Editing a nanobody against an Acidovorax DUF4440 protein

The target is a DUF4440 domain-containing protein from an unclassified Acidovorax, possibly just one domain of it: MPATTDLHHQIRQFFDDFVVAFATFDGFLVAQRYAEPCISLDAQGALRSFHSGQEIAGYFQSVLTTYHGEGCRSCRYRDLEVVSMGALSVLATVSWEILRSDGSVVSGWRESYNLLHSDQGWRVFASTDHAG

The starting nanobody, numbered sequentially rather than by an antibody scheme: EVQLLESGGGLVQPGGSLRLSCAASGRTSSDVIMAWFRQAPGKERELVSEIFSDGSINYADSVKGRFTISRDNSKNTLYLQMNSLKPEDTAVYYCNAQKLRGLKFQTYWGQGTLVTVSS

Backbone model:
Amino acid sequence: MPATTDLHHQIRQFFDDFVVAFATFDGFLVAQRYAEPCISLDAQGALRSFHSGQEIAGYFQSVLTTYHGEGCRSCRYRDLEVVSMGALSVLATVSWEILRSDGSVVSGWRESYNLLHSDQGWRVFASTDHAG
Amino acid sequence: EVQLLESGGGLVQPGGSLRLSCAASGRTSSDVIMAWFRQAPGKERELVSEIFSDGSINYADSVKGRFTISRDNSKNTLYLQMNSLKPEDTAVYYCNAQKLRGLKFQTYWGQGTLVTVSS
Repeated sequence: MPATTDLHHQIRQFFDDFVVAFATFDGFLVAQRYAEPCISLDAQGALRSFHSGQEIAGYFQSVLTTYHGEGCRSCRYRDLEVVSMGALSVLATVSWEILRSDGSVVSGWRESYNLLHSDQGWRVFASTDHAG
Repeated sequence: EVQLLESGGGLVQPGGSLRLSCAASGRTSSDVIMAWFRQAPGKERELVSEIFSDGSINYADSVKGRFTISRDNSKNTLYLQMNSLKPEDTAVYYCNAQKLRGLKFQTYWGQGTLVTVSS
């Protein structure tokens, strides 16, 4: 438990690190933001489970490669909300935007994350895209 | 929300032709993949043809030279021209789109259109 740093600041740092990882377009670096196993729920209500870091990295590499081919180069987030769920977990919600090099927005959505804290820092064990 | 609607199915004699259409409606952006699948009675759904956002195309071996996939982006419509139809082409044909939304691939299916090839 980080005793000296505000929780909201720690979770902001998590998302700042996620932004940095996205910009590398390396699926392994994005996968390091995630716990094993983890699950995701898309905006259509479809569940997907990941059982290994290699599986997560492969999936996100496909996502990153697709966006790169569409001219996307970065992402950003805003409107961070953090709800503490005991000493070892939070529910964090942000609005994402995916950007081209000229700053135009390709995609925007709101997503909630169940994060766990371990000796390796904060990591996602579940994610939920907000529907509709 | 994307909705896919197929049309153009029907009954046709062997050697005949049909053209299937799939109109996409709702909030639209470039699809990563658009595709036709088919499912014959008692069989698993199988890929027939797909077209990627860069325009590259794949066909199942069983339809090469007989079927042609195309898209008209101005009408947001996917087509499948089916020539030299055979009884084994009898199936429900489904339009499929795979679209990246956020950091997740999402798959959309149409309701299907029946193609029957028989004398």

All structures and binding changes here are computed predictions, not measurements.

1. Would Leu100Tyr with Lys104Ile make the binder better? Probably not; it looks far worse, and the starting design remains the reference. There, CDR3's Leu100 rests against the target's Val63, Thr66 and Tyr67, while Lys104 forms salt bridges to the target's Glu111 and Asp129 and a hydrogen bond to Ser127. The mutant cannot be placed reliably. Isoleucine offers that acidic patch no polar partner, and tyrosine may fit poorly in leucine's place, so either edit could be responsible.

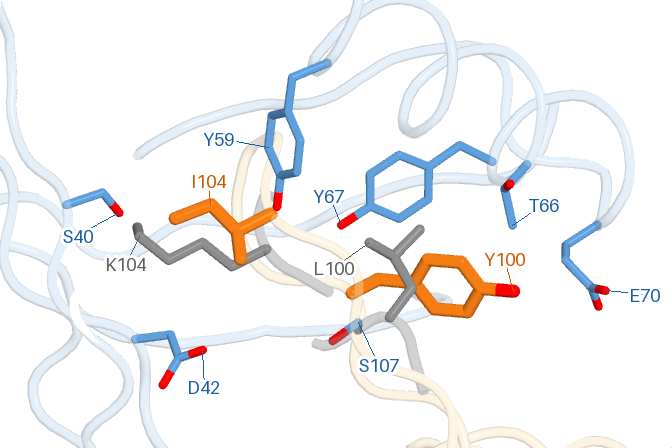
Lys104Ile and Leu100Tyr with target residues including Asp42, Thr66 and Tyr67; in the close-ups, old side chains are gray, new ones orange and target residues blue. In every panel, a dashed line is a polar contact in that particular model; a bond that most other predictions lack is treated as absent in the text.

2. Does the Leu103Phe, Thr107Ser mutant gain or lose affinity? It is predicted to gain, and becomes the reference. The binder's Leu103 sits in a hydrophobic pocket formed by the target's Phe18, Phe22, Phe60, Val63 and Trp109. Phenylalanine gives up Val63 but keeps the rest and reaches Trp96 and Ile98. Binder residue 107 only grazes the target's Gln44 either way, so fuller packing of this aromatic pocket is the likelier explanation, though the edits are not tested apart.

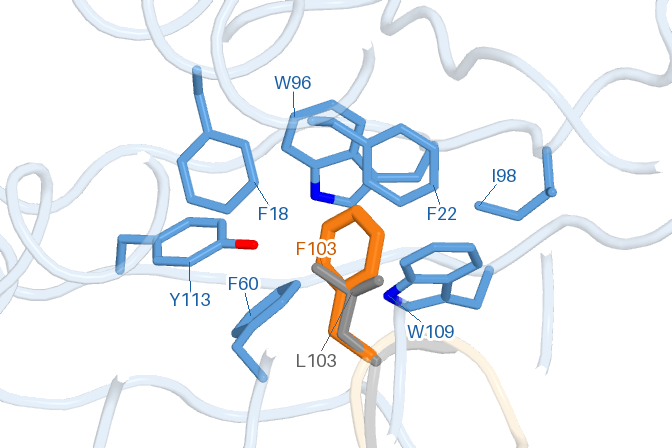
Leu103Phe with the target's Phe18, Phe22, Phe60, Trp96, Ile98 and Trp109.

3. Do Asp31Asn, Leu100Phe and Phe103Gly together weaken binding? Yes, greatly, according to the prediction. Glycine has no side chain to fill the pocket, and the binder adopts a different pose, with the Gly103 backbone hydrogen-bonded to the target's Ser107. Phe100 lies against the target's Thr66, Tyr67 and Glu70, losing Val63. In CDR1, Asn31 removes a negative charge near the target's Glu70, but any relief is probably outweighed by the vacated pocket.

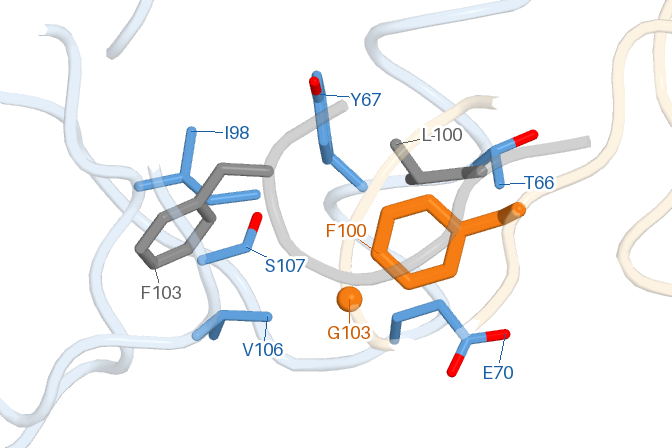
Phe103Gly and Leu100Phe with the target's Thr66, Tyr67, Glu70 and Ser107, the old binder laid onto the new pose.

4. Are Arg101Asp and Phe105Ile tolerated without loss of affinity? Yes, predicted affinity is about unchanged, and the reference stays. Asp101 replaces a salt bridge to the target's Asp129 with a like charge nearby. Ile105 keeps the backbone hydrogen bond to the target's Tyr59 and the packing on Tyr59 and Val63, exchanging Ser62 for Thr66. The binder's Ile33 and Phe52 also gain contacts along the target's Thr66 to Glu70 stretch. These may offset the charge reversal, or the salt bridge may be worth little.

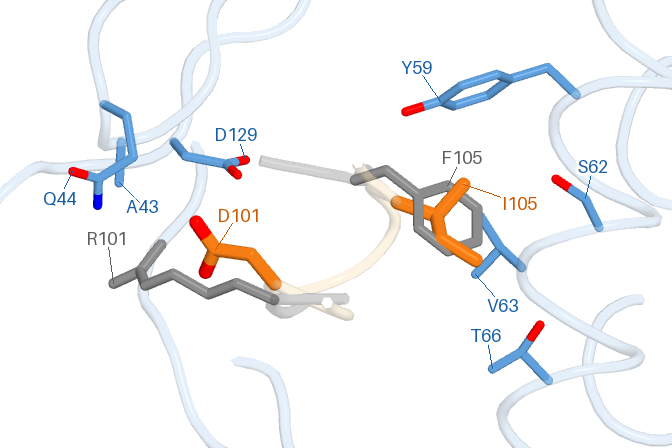
Phe105Ile and Arg101Asp with the target's Tyr59, Val63, Thr66 and Asp129.

5. How does the Phe103Val, Ser107Gln mutant compare with the reference? It probably underperforms by a wide margin. Val103 touches the target's Phe60, Val63 and Trp109 but falls short of Phe18, Phe22, Trp96 and Ile98. Next door, the binder's Lys104 loses its hydrogen bond to the target's Ser127. Gln107 brushes the target's Gln44 just as serine does, which points to an underfilled pocket: being hydrophobic seems insufficient without reach.

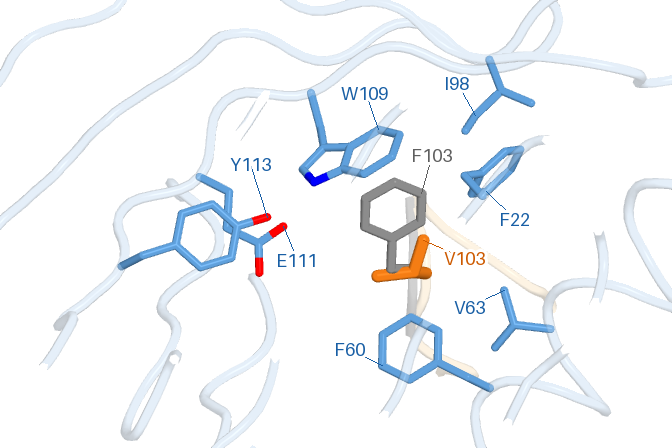
Phe103Val with the target's Phe22, Phe60, Val63, Ile98 and Trp109.

6. Would Leu100Pro with Tyr108Glu improve the binder? Probably not; it looks worse. Pro100 still meets the target's Thr66 and Tyr67 but no longer Val63, and proline also restricts the loop's backbone. At the end of CDR3, Tyr108 leans on the target's Gln44, whereas glutamate finds no lasting contact. Both edits remove packing, so both may contribute.

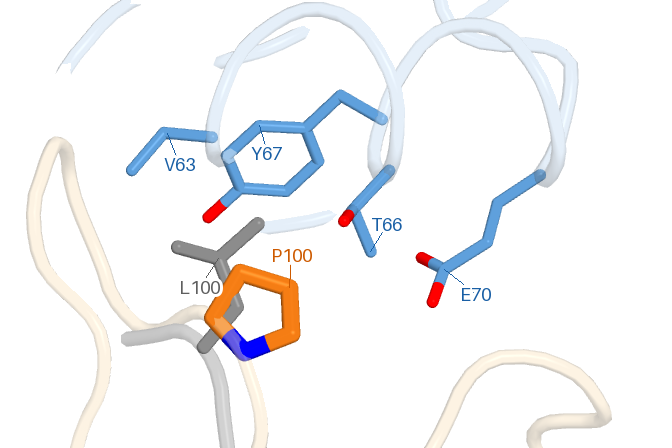
Leu100Pro with the target's Val63, Thr66, Tyr67 and Glu70.

7. Does the Lys104Arg, Gln106Glu mutant gain or lose affinity? Neither; predicted affinity stays about level, and the edits are not kept. Arg104 preserves lysine's bonds to the target's Glu111, Asp129 and Ser127 and adds a hydrogen bond to Ser40. Glu106, like glutamine, lies against the target's Asp42 and Gln44, and it hydrogen-bonds to the Ala43 backbone, but it brings negative charge close to Asp42 and Asp129. Extra bonding and repulsion may roughly cancel.

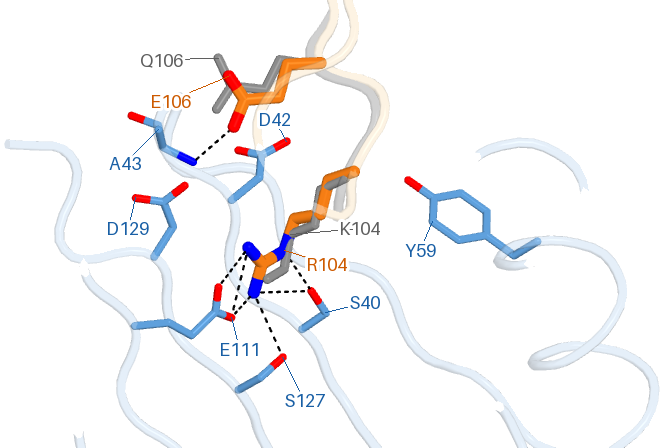
Lys104Arg and Gln106Glu with the target's Ser40, Asp42, Glu111, Ser127 and Asp129.

8. Do Leu100Tyr and Ser107His weaken binding? Yes, the predicted loss is large. Leu100's packing on the target's Val63, Thr66 and Tyr67 gives way to a complex with no dependable pose. Tyr100 has now met this result with different partner edits, while the binder's Ser107 hardly touches the target. That casts suspicion on the bulky, polar ring at 100 without isolating it.

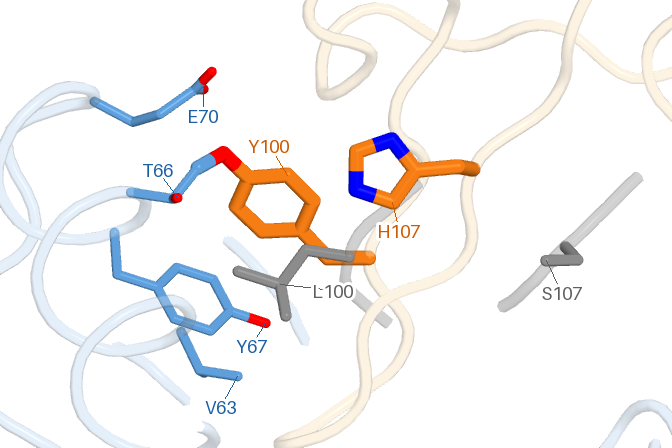
Leu100Tyr and Ser107His with the target's Val63, Thr66, Tyr67 and Glu70.

9. Are Leu100Gly, Lys104Gln and Tyr108Lys tolerated without loss of affinity? No, much predicted affinity is lost. Gly100 and Lys108 make no stable contact, and neutral Gln104 abandons the salt bridges, lying against the target's Asp42 and hydrogen-bonding to Tyr59. The pose shifts, and the binder's Phe103 slips away from the target's Phe22 and Trp96. New polar contacts, including a salt bridge from binder Glu50 to target Arg100, apparently cannot compensate.

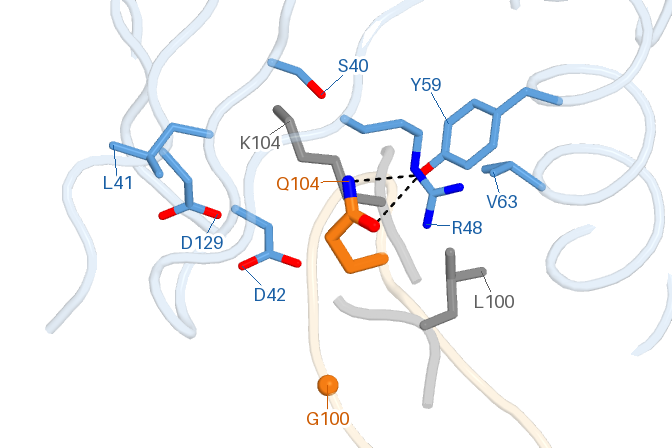
Lys104Gln and Leu100Gly with the target's Asp42, Tyr59, Val63 and Asp129.

10. How do Arg101Lys and Phe103Leu fare against the reference? They probably underperform it. Lys101 keeps its charge but not the salt bridge to the target's Asp129, and in a shifted pose Leu103 leaves the pocket and merely skims the target's Tyr67. Leucine does occupy that pocket in the starting design, so size alone cannot explain its exit. It may hold less securely than phenylalanine when a neighbor changes too.

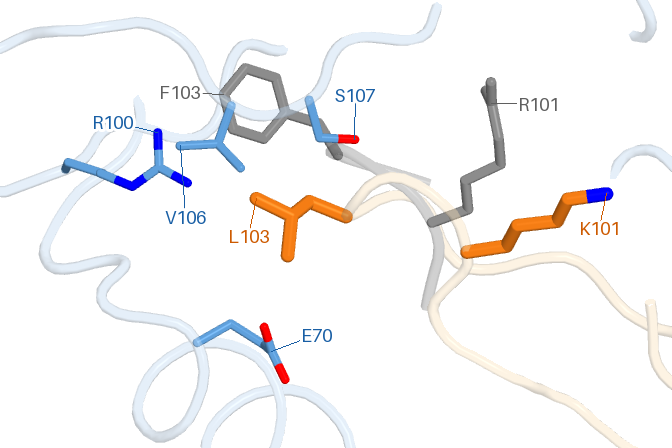
Phe103Leu and Arg101Lys with the target's Glu70, Arg100, Val106 and Ser107, the old binder laid onto the new pose.

11. Would Arg101Thr with Lys104Tyr make a better binder? Probably not; it looks worse. Thr101 only grazes the target's Tyr67 and Asp129. Tyr104 packs on the target's Ser40, Asp42, Tyr59 and Asp129 and hydrogen-bonds to Glu111 and Ser127, but cannot form salt bridges. Removing both positive charges beside this acidic patch may cost more than the ring's packing returns.

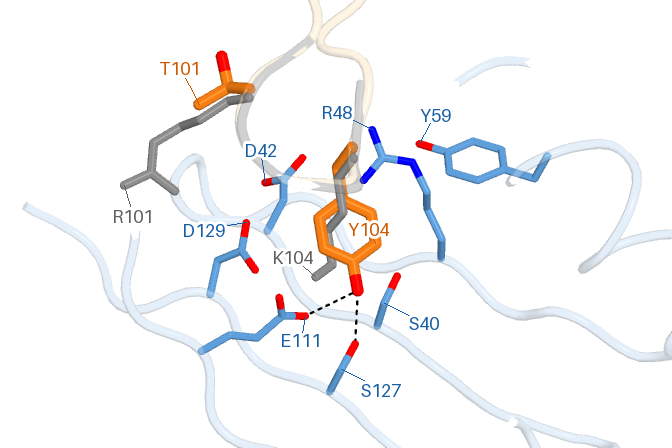
Lys104Tyr and Arg101Thr with the target's Asp42, Glu111, Ser127 and Asp129.

12. Does the Gly102Asp, Phe103Leu, Ser107Pro mutant gain or lose affinity? It is predicted to lose heavily, and no credible pose emerges. In the reference, the Gly102 backbone hydrogen-bonds to the target's Tyr67, right beside the pocket that holds Phe103. Aspartate adds bulk and charge there, leucine fills less of the pocket, and proline constrains the loop. Their effects cannot be separated.

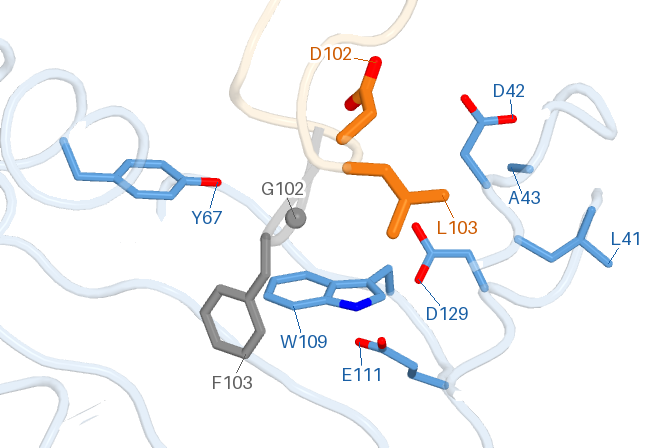
Phe103Leu and Gly102Asp with the target's Tyr67, Trp109, Glu111 and Asp129, the mutant laid onto the earlier design's pose.

13. Does Gly102Ile weaken binding? Yes, severely in the prediction. This edit alone turns a loop hydrogen-bonded to the target's Tyr67 into one that cannot be positioned with confidence. Glycine takes little room and allows backbone angles that other residues resist. The loop probably needs one of those properties to seat Phe103, which would also fit the result with Asp102.

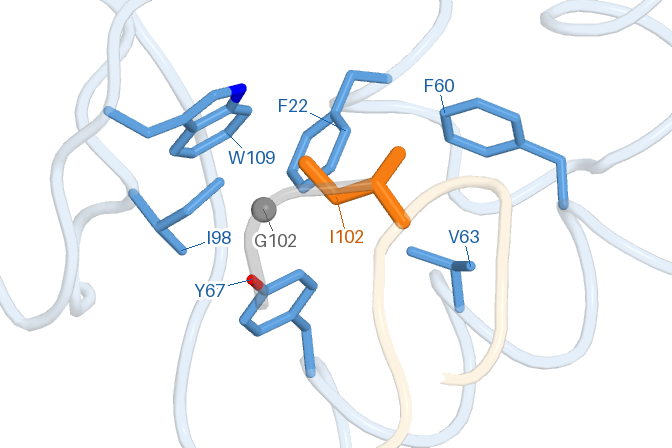
Gly102Ile with the target's Phe22, Phe60, Val63, Tyr67 and Trp109, the mutant laid onto the earlier design's pose.

14. Are Ser53Tyr, Lys104His and Phe105Leu tolerated without loss of affinity? Yes, predicted affinity even improves greatly, and this mutant becomes the reference. In CDR2, Ser53 has no steady contact, but tyrosine reaches the target's Thr66 and Gly69. His104 trades salt bridges for a hydrogen bond to the target's Glu111 and packing on Asp42, Glu111 and Asp129. Leu105 drops the target's Ser62 but keeps Val63 and both packing and backbone bonding to Tyr59. CDR1 joins in, with Ser30 hydrogen-bonding to the target's Glu70 and Val32 resting on Ser62. A broader grip on this helical surface is a plausible cause, though no single edit can take the credit.

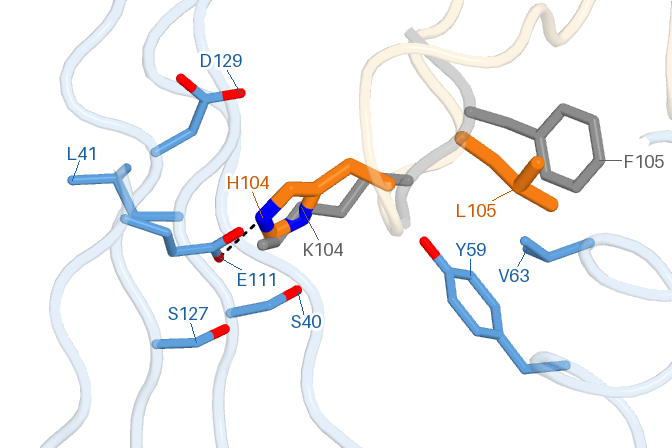
Lys104His and Phe105Leu with the target's Tyr59, Val63, Glu111 and Asp129.

15. How does the Phe103Tyr, Leu105Lys mutant compare with the reference? It probably falls far below it, with no trustworthy pose. Tyrosine would push a hydroxyl into the hydrophobic pocket that holds Phe103, and lysine would put a charge where Leu105 covers the target's Tyr59 and Val63. Burying polar groups without partners is costly, and either edit could be the cause.

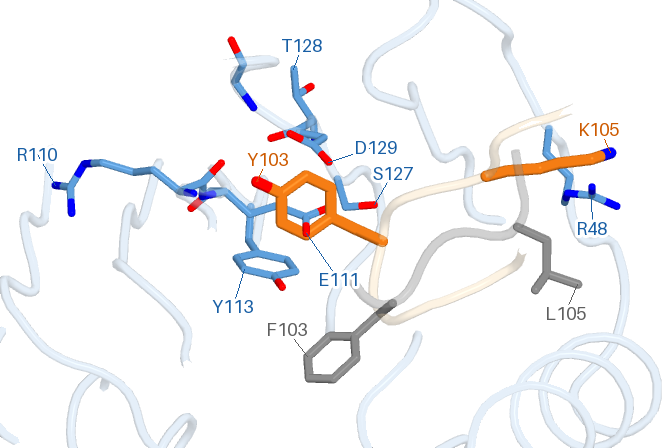
Phe103Tyr and Leu105Lys with the target's Glu111, Tyr113, Ser127 and Asp129, the mutant laid onto the earlier design's pose.

16. Would Phe52Tyr make the binder better? Probably not; it looks unchanged, and the reference keeps phenylalanine. This CDR2 residue goes from brushing the target's Ser62 to packing on it, but the hydroxyl gains no hydrogen bond to the target. The position seems peripheral enough to accept either ring.

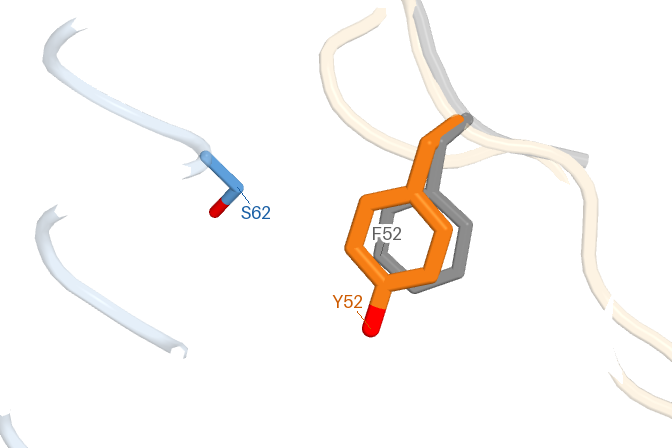
Phe52Tyr with the target's Ser62.

17. Does the Asp31Ile mutant gain or lose affinity? It is predicted to gain, and the edit is kept. Asp31 has no stable contact in the reference, and isoleucine only skims the target's Thr66. Elsewhere, the binder's Phe52 settles on the target's Ser62 and the Phe103 backbone bonds to Tyr59, while Ser30 and Arg101 lose some packing. Removing a negative charge from a loop near the target's Glu70 may help, but the contacts do not clearly explain the gain.

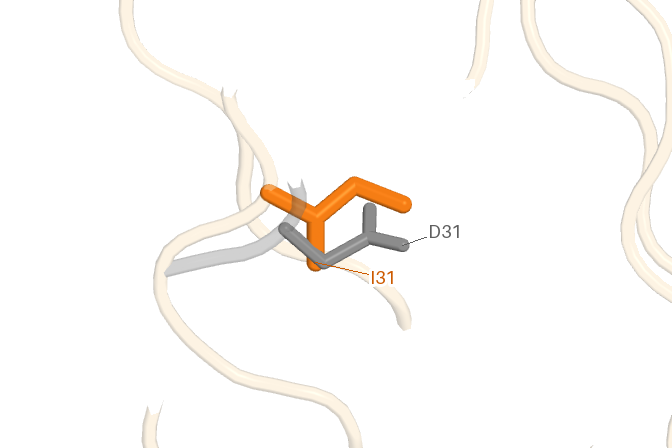
Asp31Ile, with no target residue close enough to be drawn.

The best design carries Asp31Ile, Ser53Tyr, Leu103Phe, Lys104His, Phe105Leu and Thr107Ser. It is predicted to bind far better than the start, with a confidently modelled interface: EVQLLESGGGLVQPGGSLRLSCAASGRTSSIVIMAWFRQAPGKERELVSEIFYDGSINYADSVKGRFTISRDNSKNTLYLQMNSLKPEDTAVYYCNAQKLRGFHLQSYWGQGTLVTVSS

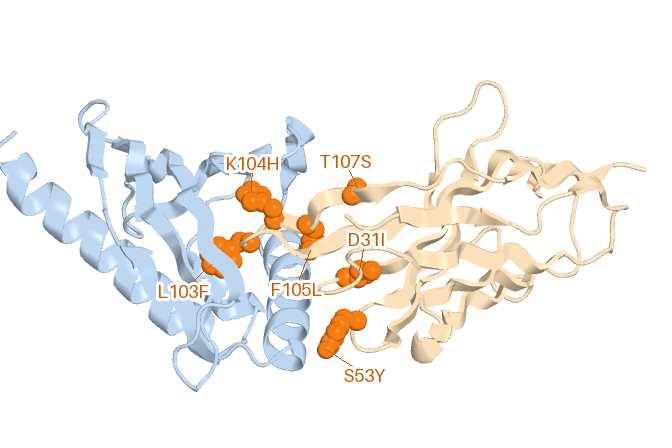
The whole final complex, with the target pale blue, the binder pale orange and side chains that differ from the start as orange spheres.

The predictions favor a CDR3 anchored by phenylalanine at 103, filling the target's pocket of Phe18, Phe22, Phe60, Trp96, Ile98 and Trp109. Around it they favor glycine at 102, leucine at 100 against the target's Val63, Thr66 and Tyr67, and a hydrophobic residue at 105 over its Tyr59 and Val63. Facing the target's acidic Glu111 and Asp129, the better designs have histidine, lysine or arginine at 104. Arg101 pairs with the target's Asp129 but appears less essential.

Beyond CDR3, the predictions favor isoleucine over aspartate at 31, and a wider footprint on the target's Ser62 to Glu70 surface through the binder's Ser30, Val32 and Tyr53. They argue most directly against a bulky side chain at 102. From combined edits, they also caution against small or polar residues at 103, replacing Leu100, placing a charge at 105, and removing the positive charges at 101 and 104 together.